Biochemist: The target is a bacterial toxin, with this sequence: MAGFHLTQAAKADLKAIGRYTEKKWGRLLRNTYLTMLDQCFYDLADEFLKGQDWNEICPGYRKHSAGRHLVFYRQIPADAVEIVRILHDRMDVERQISES

The starting minibinder is: SFALRVVKKMSPPEKRAVRRLLRLAMKIFRKMSKGEEASDRTYEKFQESVRKVAAITMNNHGFTEPEALAITLDLVLIAVANQ

Structure prediction before any mutation:
Amino acid sequence: MAGFHLTQAAKADLKAIGRYTEKKWGRLLRNTYLTMLDQCFYDLADEFLKGQDWNEICPGYRKHSAGRHLVFYRQIPADAVEIVRILHDRMDVERQISES
Amino acid sequence: SFALRVVKKMSPPEKRAVRRLLRLAMKIFRKMSKGEEASDRTYEKFQESVRKVAAITMNNHGFTEPEALAITLDLVLIAVANQ
Repeated sequence: MAGFHLTQAAKADLKAIGRYTEKKWGRLLRNTYLTMLDQCFYDLADEFLKGQDWNEICPGYRKHSAGRHLVFYRQIPADAVEIVRILHDRMDVERQISES
Repeated sequence: SFALRVVKKMSPPEKRAVRRLLRLAMKIFRKMSKGEEASDRTYEKFQESVRKVAAITMNNHGFTEPEALAITLDLVLIAVANQ
């Protein structure tokens, strides 16, 4: 029963990524990119420690790079992984996490 | 990387198509790093270039469409990684 769950904020992040990439990159590359992100979520669910420790900024959190985005995640009960945010790697990530 | 090994086997015209894709990707990303947007025309050329490179990869180098698109995406990501 290992798996992942997206928070409402992460779902919104993913929708915004989908809209941007479809408009700018076209539907084919958009679909490929979102498939890569989805695979990243499965990989993190299988290997929680794959990402980088982020405890000093947000206790209990880890981050992992996927394409041009950082995936922020944590472990929740039943060894499930929660995907909390998916932010562009050039964003002010500390401010974005604080405001969510 | 696997995508770069695939490009290494391409003909000179095919490599030119890849280089055009990478130039367009870098132009778009350079604009973004300055807080700007590339023109709609630049994005259209980029999307056309994506389709062309994916078609080359699929039709001439024996990959399925999903594989060809993954290779094409990897090339774009490699090009912009140091931006």

Structural biologist: Every structure and every effect on binding here is a model's prediction, not a measurement.

Biochemist: What does L77E+A81D do to the binder?

Structural biologist: It is predicted to be damaging. In the binder's fourth helix, Leu77 rests against the target's Gly67 and Arg68, while Ala81 only grazes that arginine. Acids might seem suitable beside a positive charge, but the mutant cannot be placed reliably. Losing leucine's nonpolar surface may cost more than the charges offer.

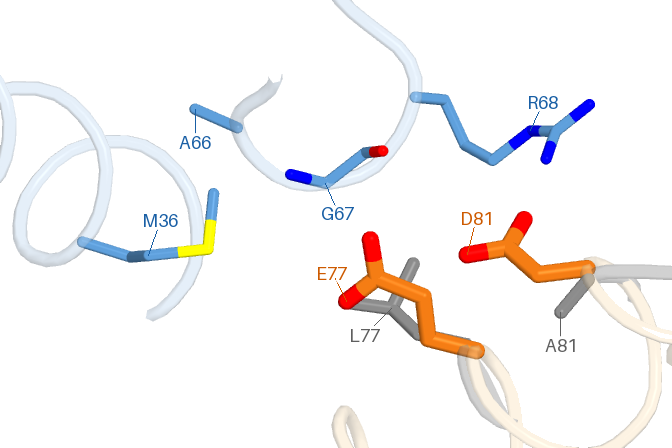
L77E+A81D is overlaid on the parent's pose, with old side chains gray, new ones orange, and target residues, including Gly67 and Arg68, blue. The close-ups each come from a single predicted structure, whose polar contacts are dashed; some don't hold up in repeat predictions, and the text doesn't count them.

Biochemist: How about Q47M+V50E?

Structural biologist: That underperforms in silico. In the third helix, Gln47 hydrogen-bonds to the backbone of target Lys23 and Lys24, and Val50 touches target Leu29. Methionine cannot donate such bonds, and glutamate brings charge to a greasy contact. Either could explain why no clear binding mode emerges.

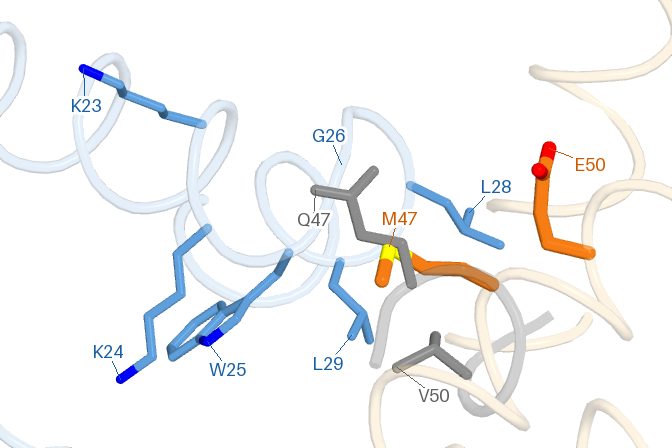
Q47M+V50E is shown with target Lys23, Lys24, Trp25 and Leu29.

Biochemist: And L73Y+Q83F?

Structural biologist: It is less likely to bind, by the model. Leu73, in the fourth helix, nestles among target Leu29, Thr32 and Tyr33, while the binder's terminal Gln83 hydrogen-bonds through its backbone to target Arg90. The mutant's placement is uncertain. Tyrosine may be too bulky for the leucine's niche, though the swaps cannot be judged separately.

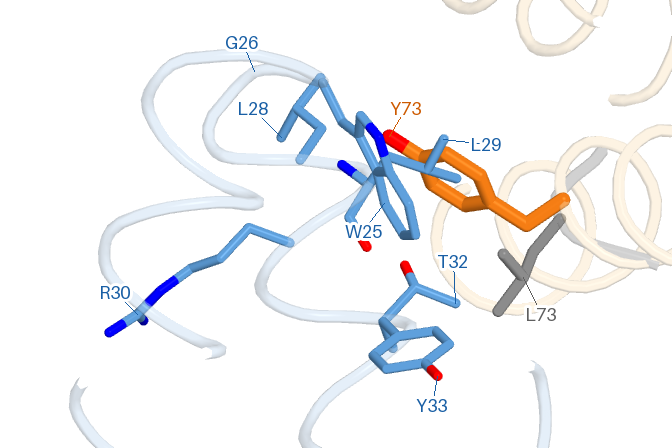
L73Y is overlaid on the parent's pose beside target Leu29, Thr32 and Tyr33.

Biochemist: What happens with V50M+L69W?

Structural biologist: The pair is predicted to be damaging. Binder Val50 meets target Leu29, and Leu69, in the fourth helix, lies against target Leu28 and Thr32. Both swaps stay hydrophobic but add bulk, so crowding is plausible, although there is no dependable complex to confirm it.

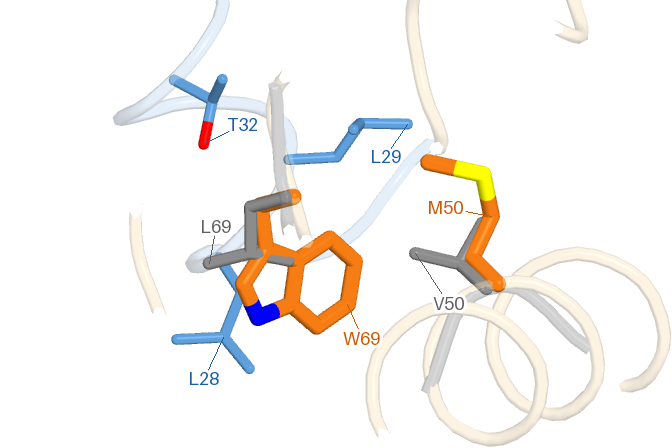
V50M+L69W is overlaid on the parent's pose near target Leu28, Leu29 and Thr32.

Biochemist: What about Y43D+F46M?

Structural biologist: This mutant underperforms in silico. It removes two rings from the third helix: Tyr43, against target Lys24, and Phe46, against target Trp25 and Leu29. Aspartate could in principle pair with the lysine, but no convincing arrangement appears. The broad aromatic surfaces may be hard to replace.

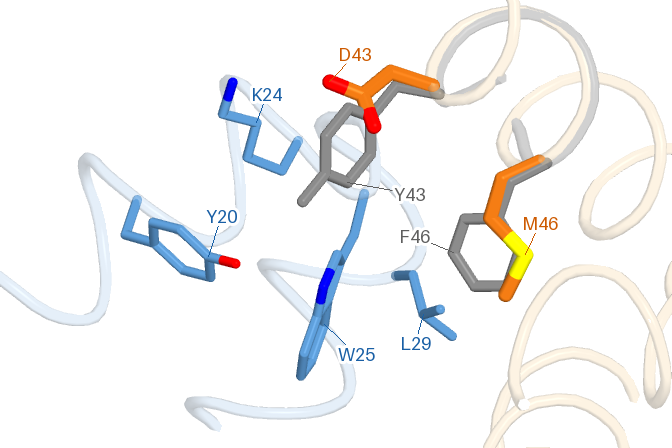
Y43D+F46M is overlaid on the parent's pose by target Lys24, Trp25 and Leu29.

Biochemist: And E37D+F46D?

Structural biologist: By the model, it is less likely to bind. Glu37, in a binder loop, forms a salt bridge with target Lys24, and aspartate keeps the charge with less reach. The other swap puts an acid where Phe46 covers target Trp25 and Leu29. I suspect that mismatch matters more, but the mutant's contacts are unresolved.

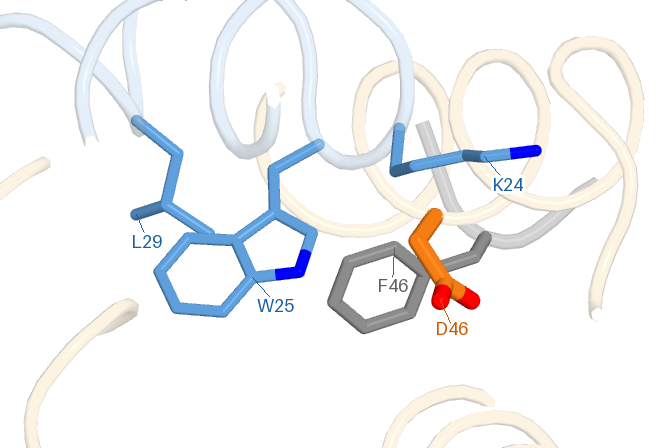
F46D is overlaid on the parent's pose beside target Lys24, Trp25 and Leu29.

Biochemist: How does L73V+V80S fare?

Structural biologist: It is predicted to be damaging. Binder Leu73 reaches target Leu29, Thr32 and Tyr33, whereas Val80, further along the same helix, just brushes target Arg68. The model cannot settle on a placement. Valine may be too short to fill the leucine's space, and both replacements are modest helix formers.

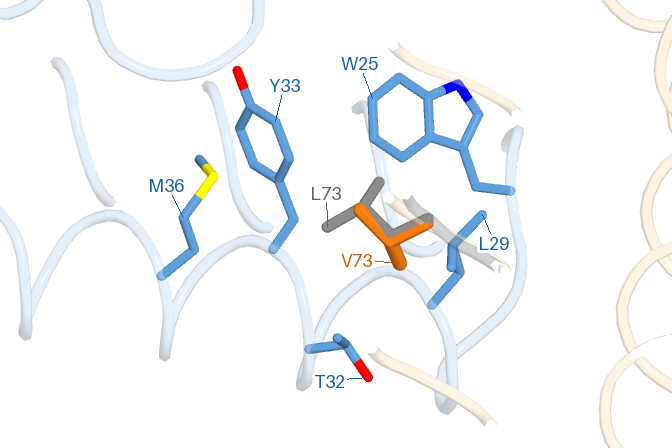
L73V is overlaid on the parent's pose among target Leu29, Thr32 and Tyr33.

Biochemist: What of Q47V+V50L?

Structural biologist: It underperforms in silico, so the starting design remains the parent. Valine cannot make binder Gln47's side-chain hydrogen bonds to the target backbone, and leucine needs more room than Val50 beside target Leu29. Those are possible causes only, since the predicted complex is unreliable.

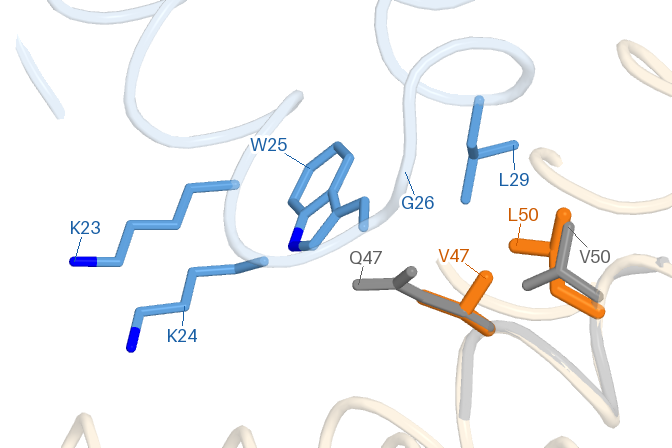
Q47V+V50L is overlaid on the parent's pose near target Lys23, Lys24 and Leu29.

Biochemist: And F29D+M32F?

Structural biologist: That is predicted to be strongly advantageous, and it becomes the parent. Both positions lie in the second helix. Beforehand, Phe29 leans on target Arg68 and Arg90, and Met32 hardly reaches target Tyr20 and His88. Now Asp29 forms a salt bridge with target Lys24, while Phe32 lies against target Tyr20, Lys23 and Lys24. A ring suits the carbon stems of lysines, and an acid their charged tips, so both swaps may contribute.

The surroundings change too. Binder Ile28 and Val80 gain contact with target Trp25, and binder Gln47 hydrogen-bonds to its backbone, while binder Tyr43 leaves target Lys24.

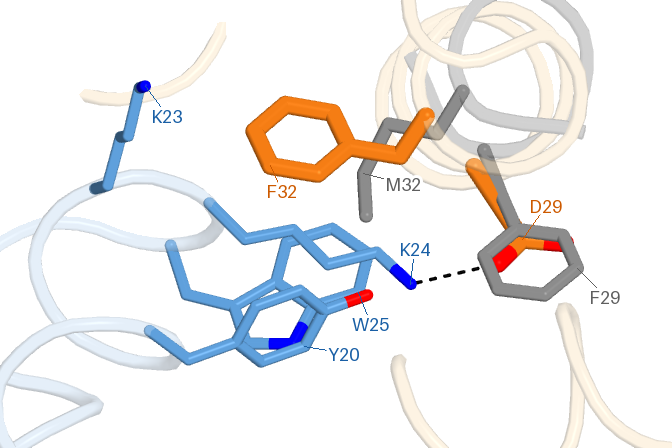
F29D+M32F is shown with target Tyr20, Lys23, Lys24 and Trp25, with the earlier binder superimposed.

Biochemist: From that parent, what does D29W+F32W do?

Structural biologist: It is far less likely to bind, by the model. Tryptophan at binder position 29 cannot keep the salt bridge to target Lys24, and at 32 it may be too large for the spot beside target Tyr20 and Lys23. Where either ring would end up is unclear.

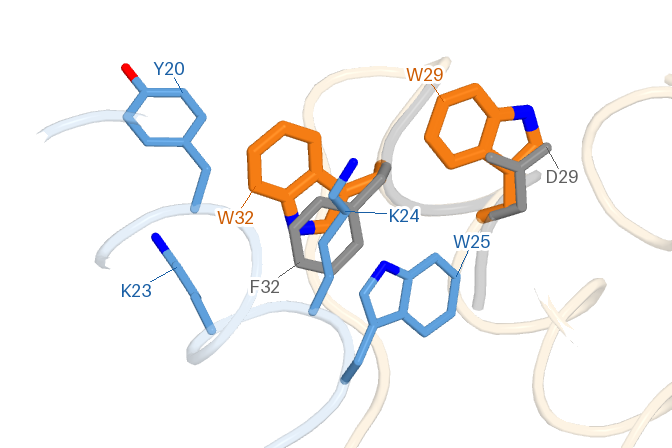
D29W+F32W is shown with target Tyr20, Lys23, Lys24 and Trp25.

Biochemist: How about D29L+L77V?

Structural biologist: It underperforms badly in silico. Binder residue 29 trades its salt bridge with target Lys24 for nonpolar contact with target Trp25 and Leu29. Val77 still touches target Tyr33, as Leu77 does in this parent. However, the binder shifts: its Ala25 and Ile28 lose target Trp25, and its Phe46 loses target Leu29. The charge pair may help hold the helices in register.

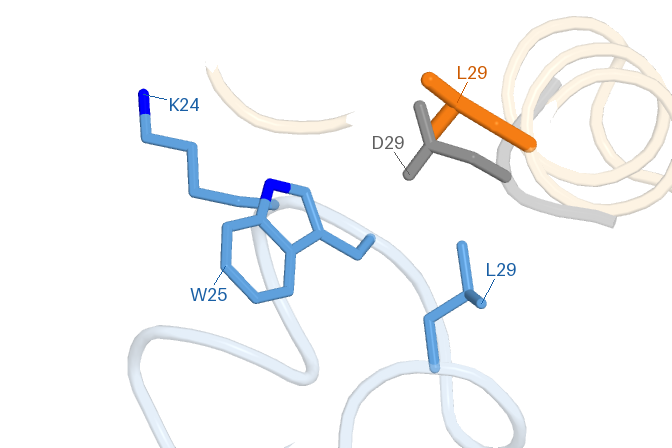
D29L is shown with target Lys24, Trp25 and Leu29, with the parent superimposed.

Biochemist: And D29Q+V50I?

Structural biologist: The pair is predicted to be severely damaging. Glutamine is polar but lacks binder Asp29's charge for pairing with target Lys24, and isoleucine enlarges Val50 beside target Leu29. No trustworthy complex results. That fits a preference for an acid at 29, without clearing the other swap.

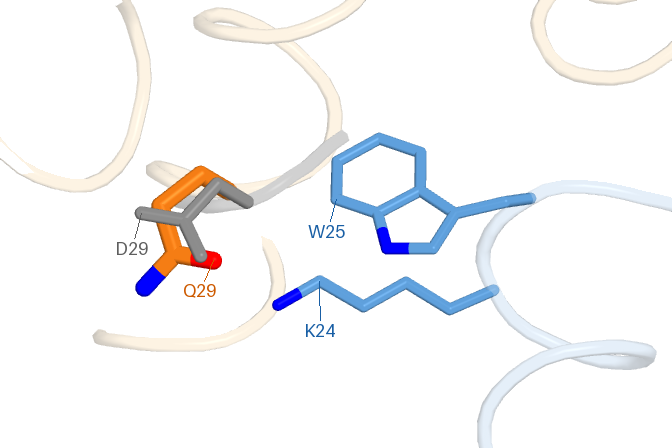
D29Q is overlaid on the parent's pose beside target Lys24 and Trp25.

Biochemist: What comes of E37D+A70R?

Structural biologist: It outperforms the parent in silico, and both swaps carry forward. Ala70, in the fourth helix, scarcely reaches target Thr32, but arginine lies against both Thr32 and Met36, apparently using its long stem for packing. Meanwhile binder Glu37, paired with target Lys23 in the parent, loses that salt bridge on shortening to aspartate. The added packing may outweigh this loss, though neither swap appears alone.

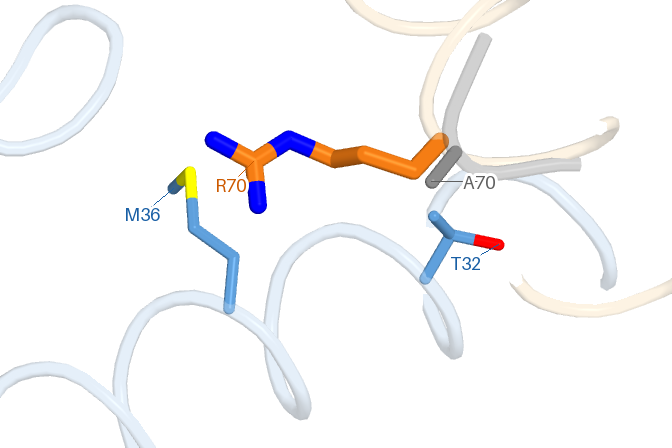
A70R is shown with target Thr32 and Met36.

Biochemist: What about A25V+L73V?

Structural biologist: The model makes it much less likely to bind. Ala25, in the binder's second helix, sits against target Trp25, where a branched side chain may not fit. Shortening binder Leu73 could also leave a gap by target Leu29, Thr32 and Tyr33. The geometry is uncertain, but both mutants containing L73V fall behind their parents.

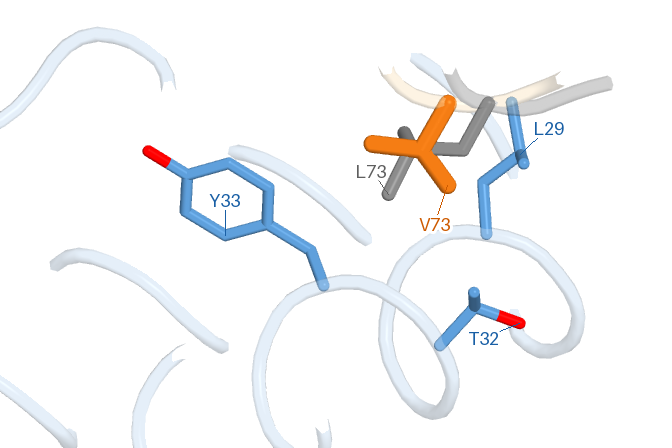
L73V is shown with target Leu29, Thr32 and Tyr33.

Biochemist: And F32W+F46Y?

Structural biologist: It is predicted to be highly damaging. Both positions stay aromatic, yet the binder finds no definite seat. Tryptophan may fit poorly where Phe32 meets target Tyr20, Lys23 and Lys24, or tyrosine's hydroxyl may be unwelcome where Phe46 meets target Trp25 and Leu29.

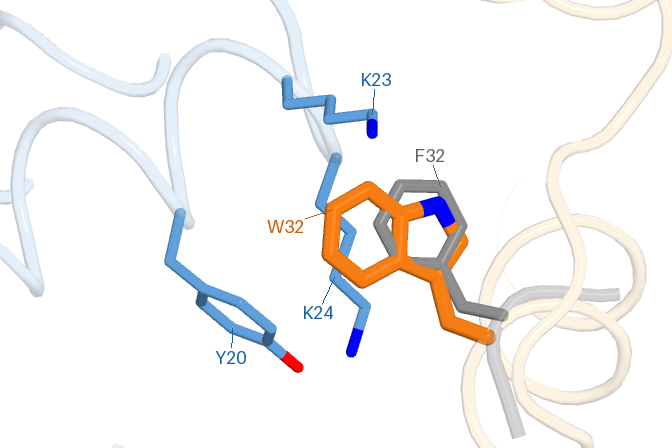
F32W is shown with target Tyr20, Lys23 and Lys24.

Biochemist: How does F46S+L69P compare?

Structural biologist: It underperforms by a wide margin in silico. Ser46 hydrogen-bonds to the backbone of target Lys24 but gives up the ring's packing against target Trp25 and Leu29. The binder moves, and its Ala25 and Ile28 also lose that tryptophan. Binder position 69 only skims the target before and after, though proline could distort the fourth helix.

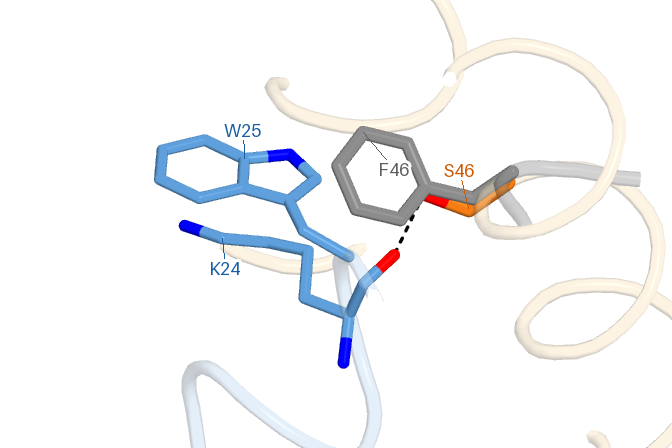
F46S is shown with target Lys24 and Trp25, with the parent superimposed.

Biochemist: What does I28Y+R70Y do?

Structural biologist: It is far less likely to bind, by the model. Tyr70 touches target Thr32 and Met36, as arginine does. In the second helix, Ile28 contacts target Lys24 and Trp25; tyrosine keeps the lysine and bonds to the backbone of target Lys23, but loses the tryptophan. Binder Ala25 and Val76 also leave Trp25, although Leu73 gains it. Disturbed packing around that ring may explain the result.

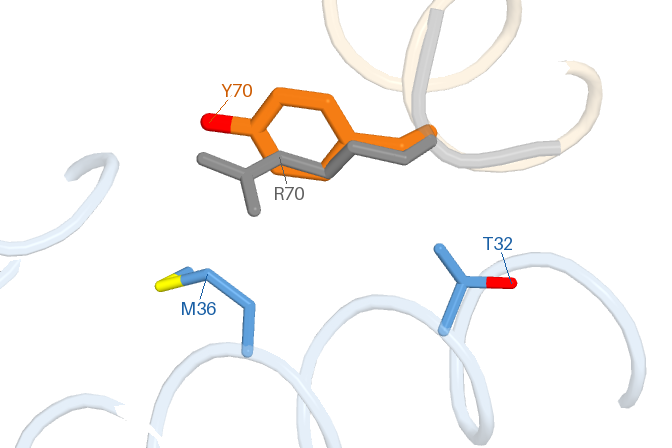
R70Y is shown with target Thr32 and Met36.

Biochemist: And F32Y+V76F?

Structural biologist: It is predicted to be tolerated, about level with the parent, which is kept. In the fourth helix, Phe76 retains valine's contact with target Trp25. Binder residue 32 moves from target Tyr20, Lys23 and Lys24 to His88. Binder Asp29 gains salt bridges with target Arg68 and Arg90, and binder Ser33 hydrogen-bonds to the latter. These gains may offset the packing lost by binder Ala25 and Ile28.

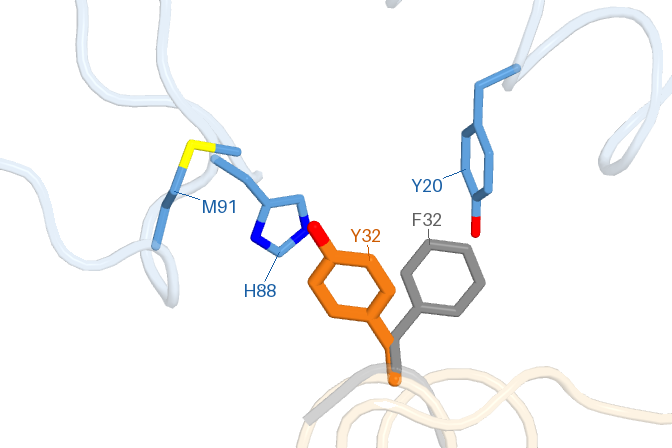
F32Y is shown with target Tyr20, His88 and Met91, with the parent superimposed.

Biochemist: Which design is best overall?

Structural biologist: The one carrying F29D+M32F+E37D+A70R, which far outperforms the start in silico and has a confidently predicted interface. Its sequence is: SFALRVVKKMSPPEKRAVRRLLRLAMKIDRKFSKGEDASDRTYEKFQESVRKVAAITMNNHGFTEPEALRITLDLVLIAVANQ

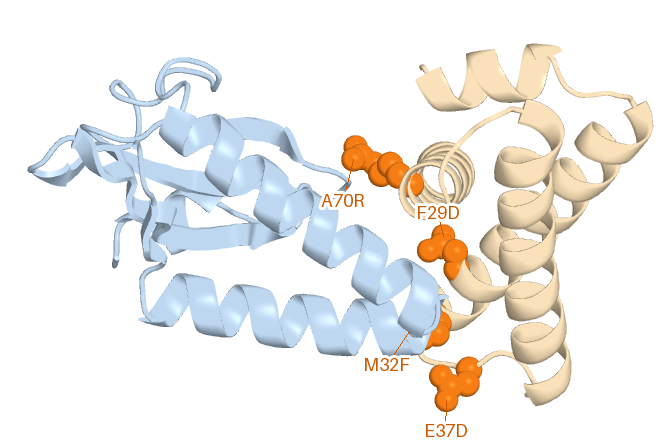
The whole complex has the target in pale blue and the binder in pale orange, with the F29D+M32F+E37D+A70R side chains as orange spheres.

Biochemist: So what does this target want from a binder?

Structural biologist: The predictions favor closely fitted nonpolar packing around target Trp25 and Leu29. Binder Ala25, Ile28, Phe46, Val76 and Val80 surround the tryptophan, while Phe46, Val50 and Leu73 cover the leucine, and Leu73 and Leu77 meet target Tyr33. Around that core, they favor an acid at binder position 29 for target Lys24, phenylalanine at 32 by target Tyr20, glutamine at 47 for the target backbone, and a long side chain such as arginine at 70 for target Thr32 and Met36.

They disfavor charge in the nonpolar patch, losing the acid at 29, tryptophan at 32, and replacing binder Phe46, Val50 or Leu73, even with similar residues. Tyrosine at 32 with phenylalanine at 76 appears acceptable. Because the swaps all come in pairs, each preference at a single position remains an inference.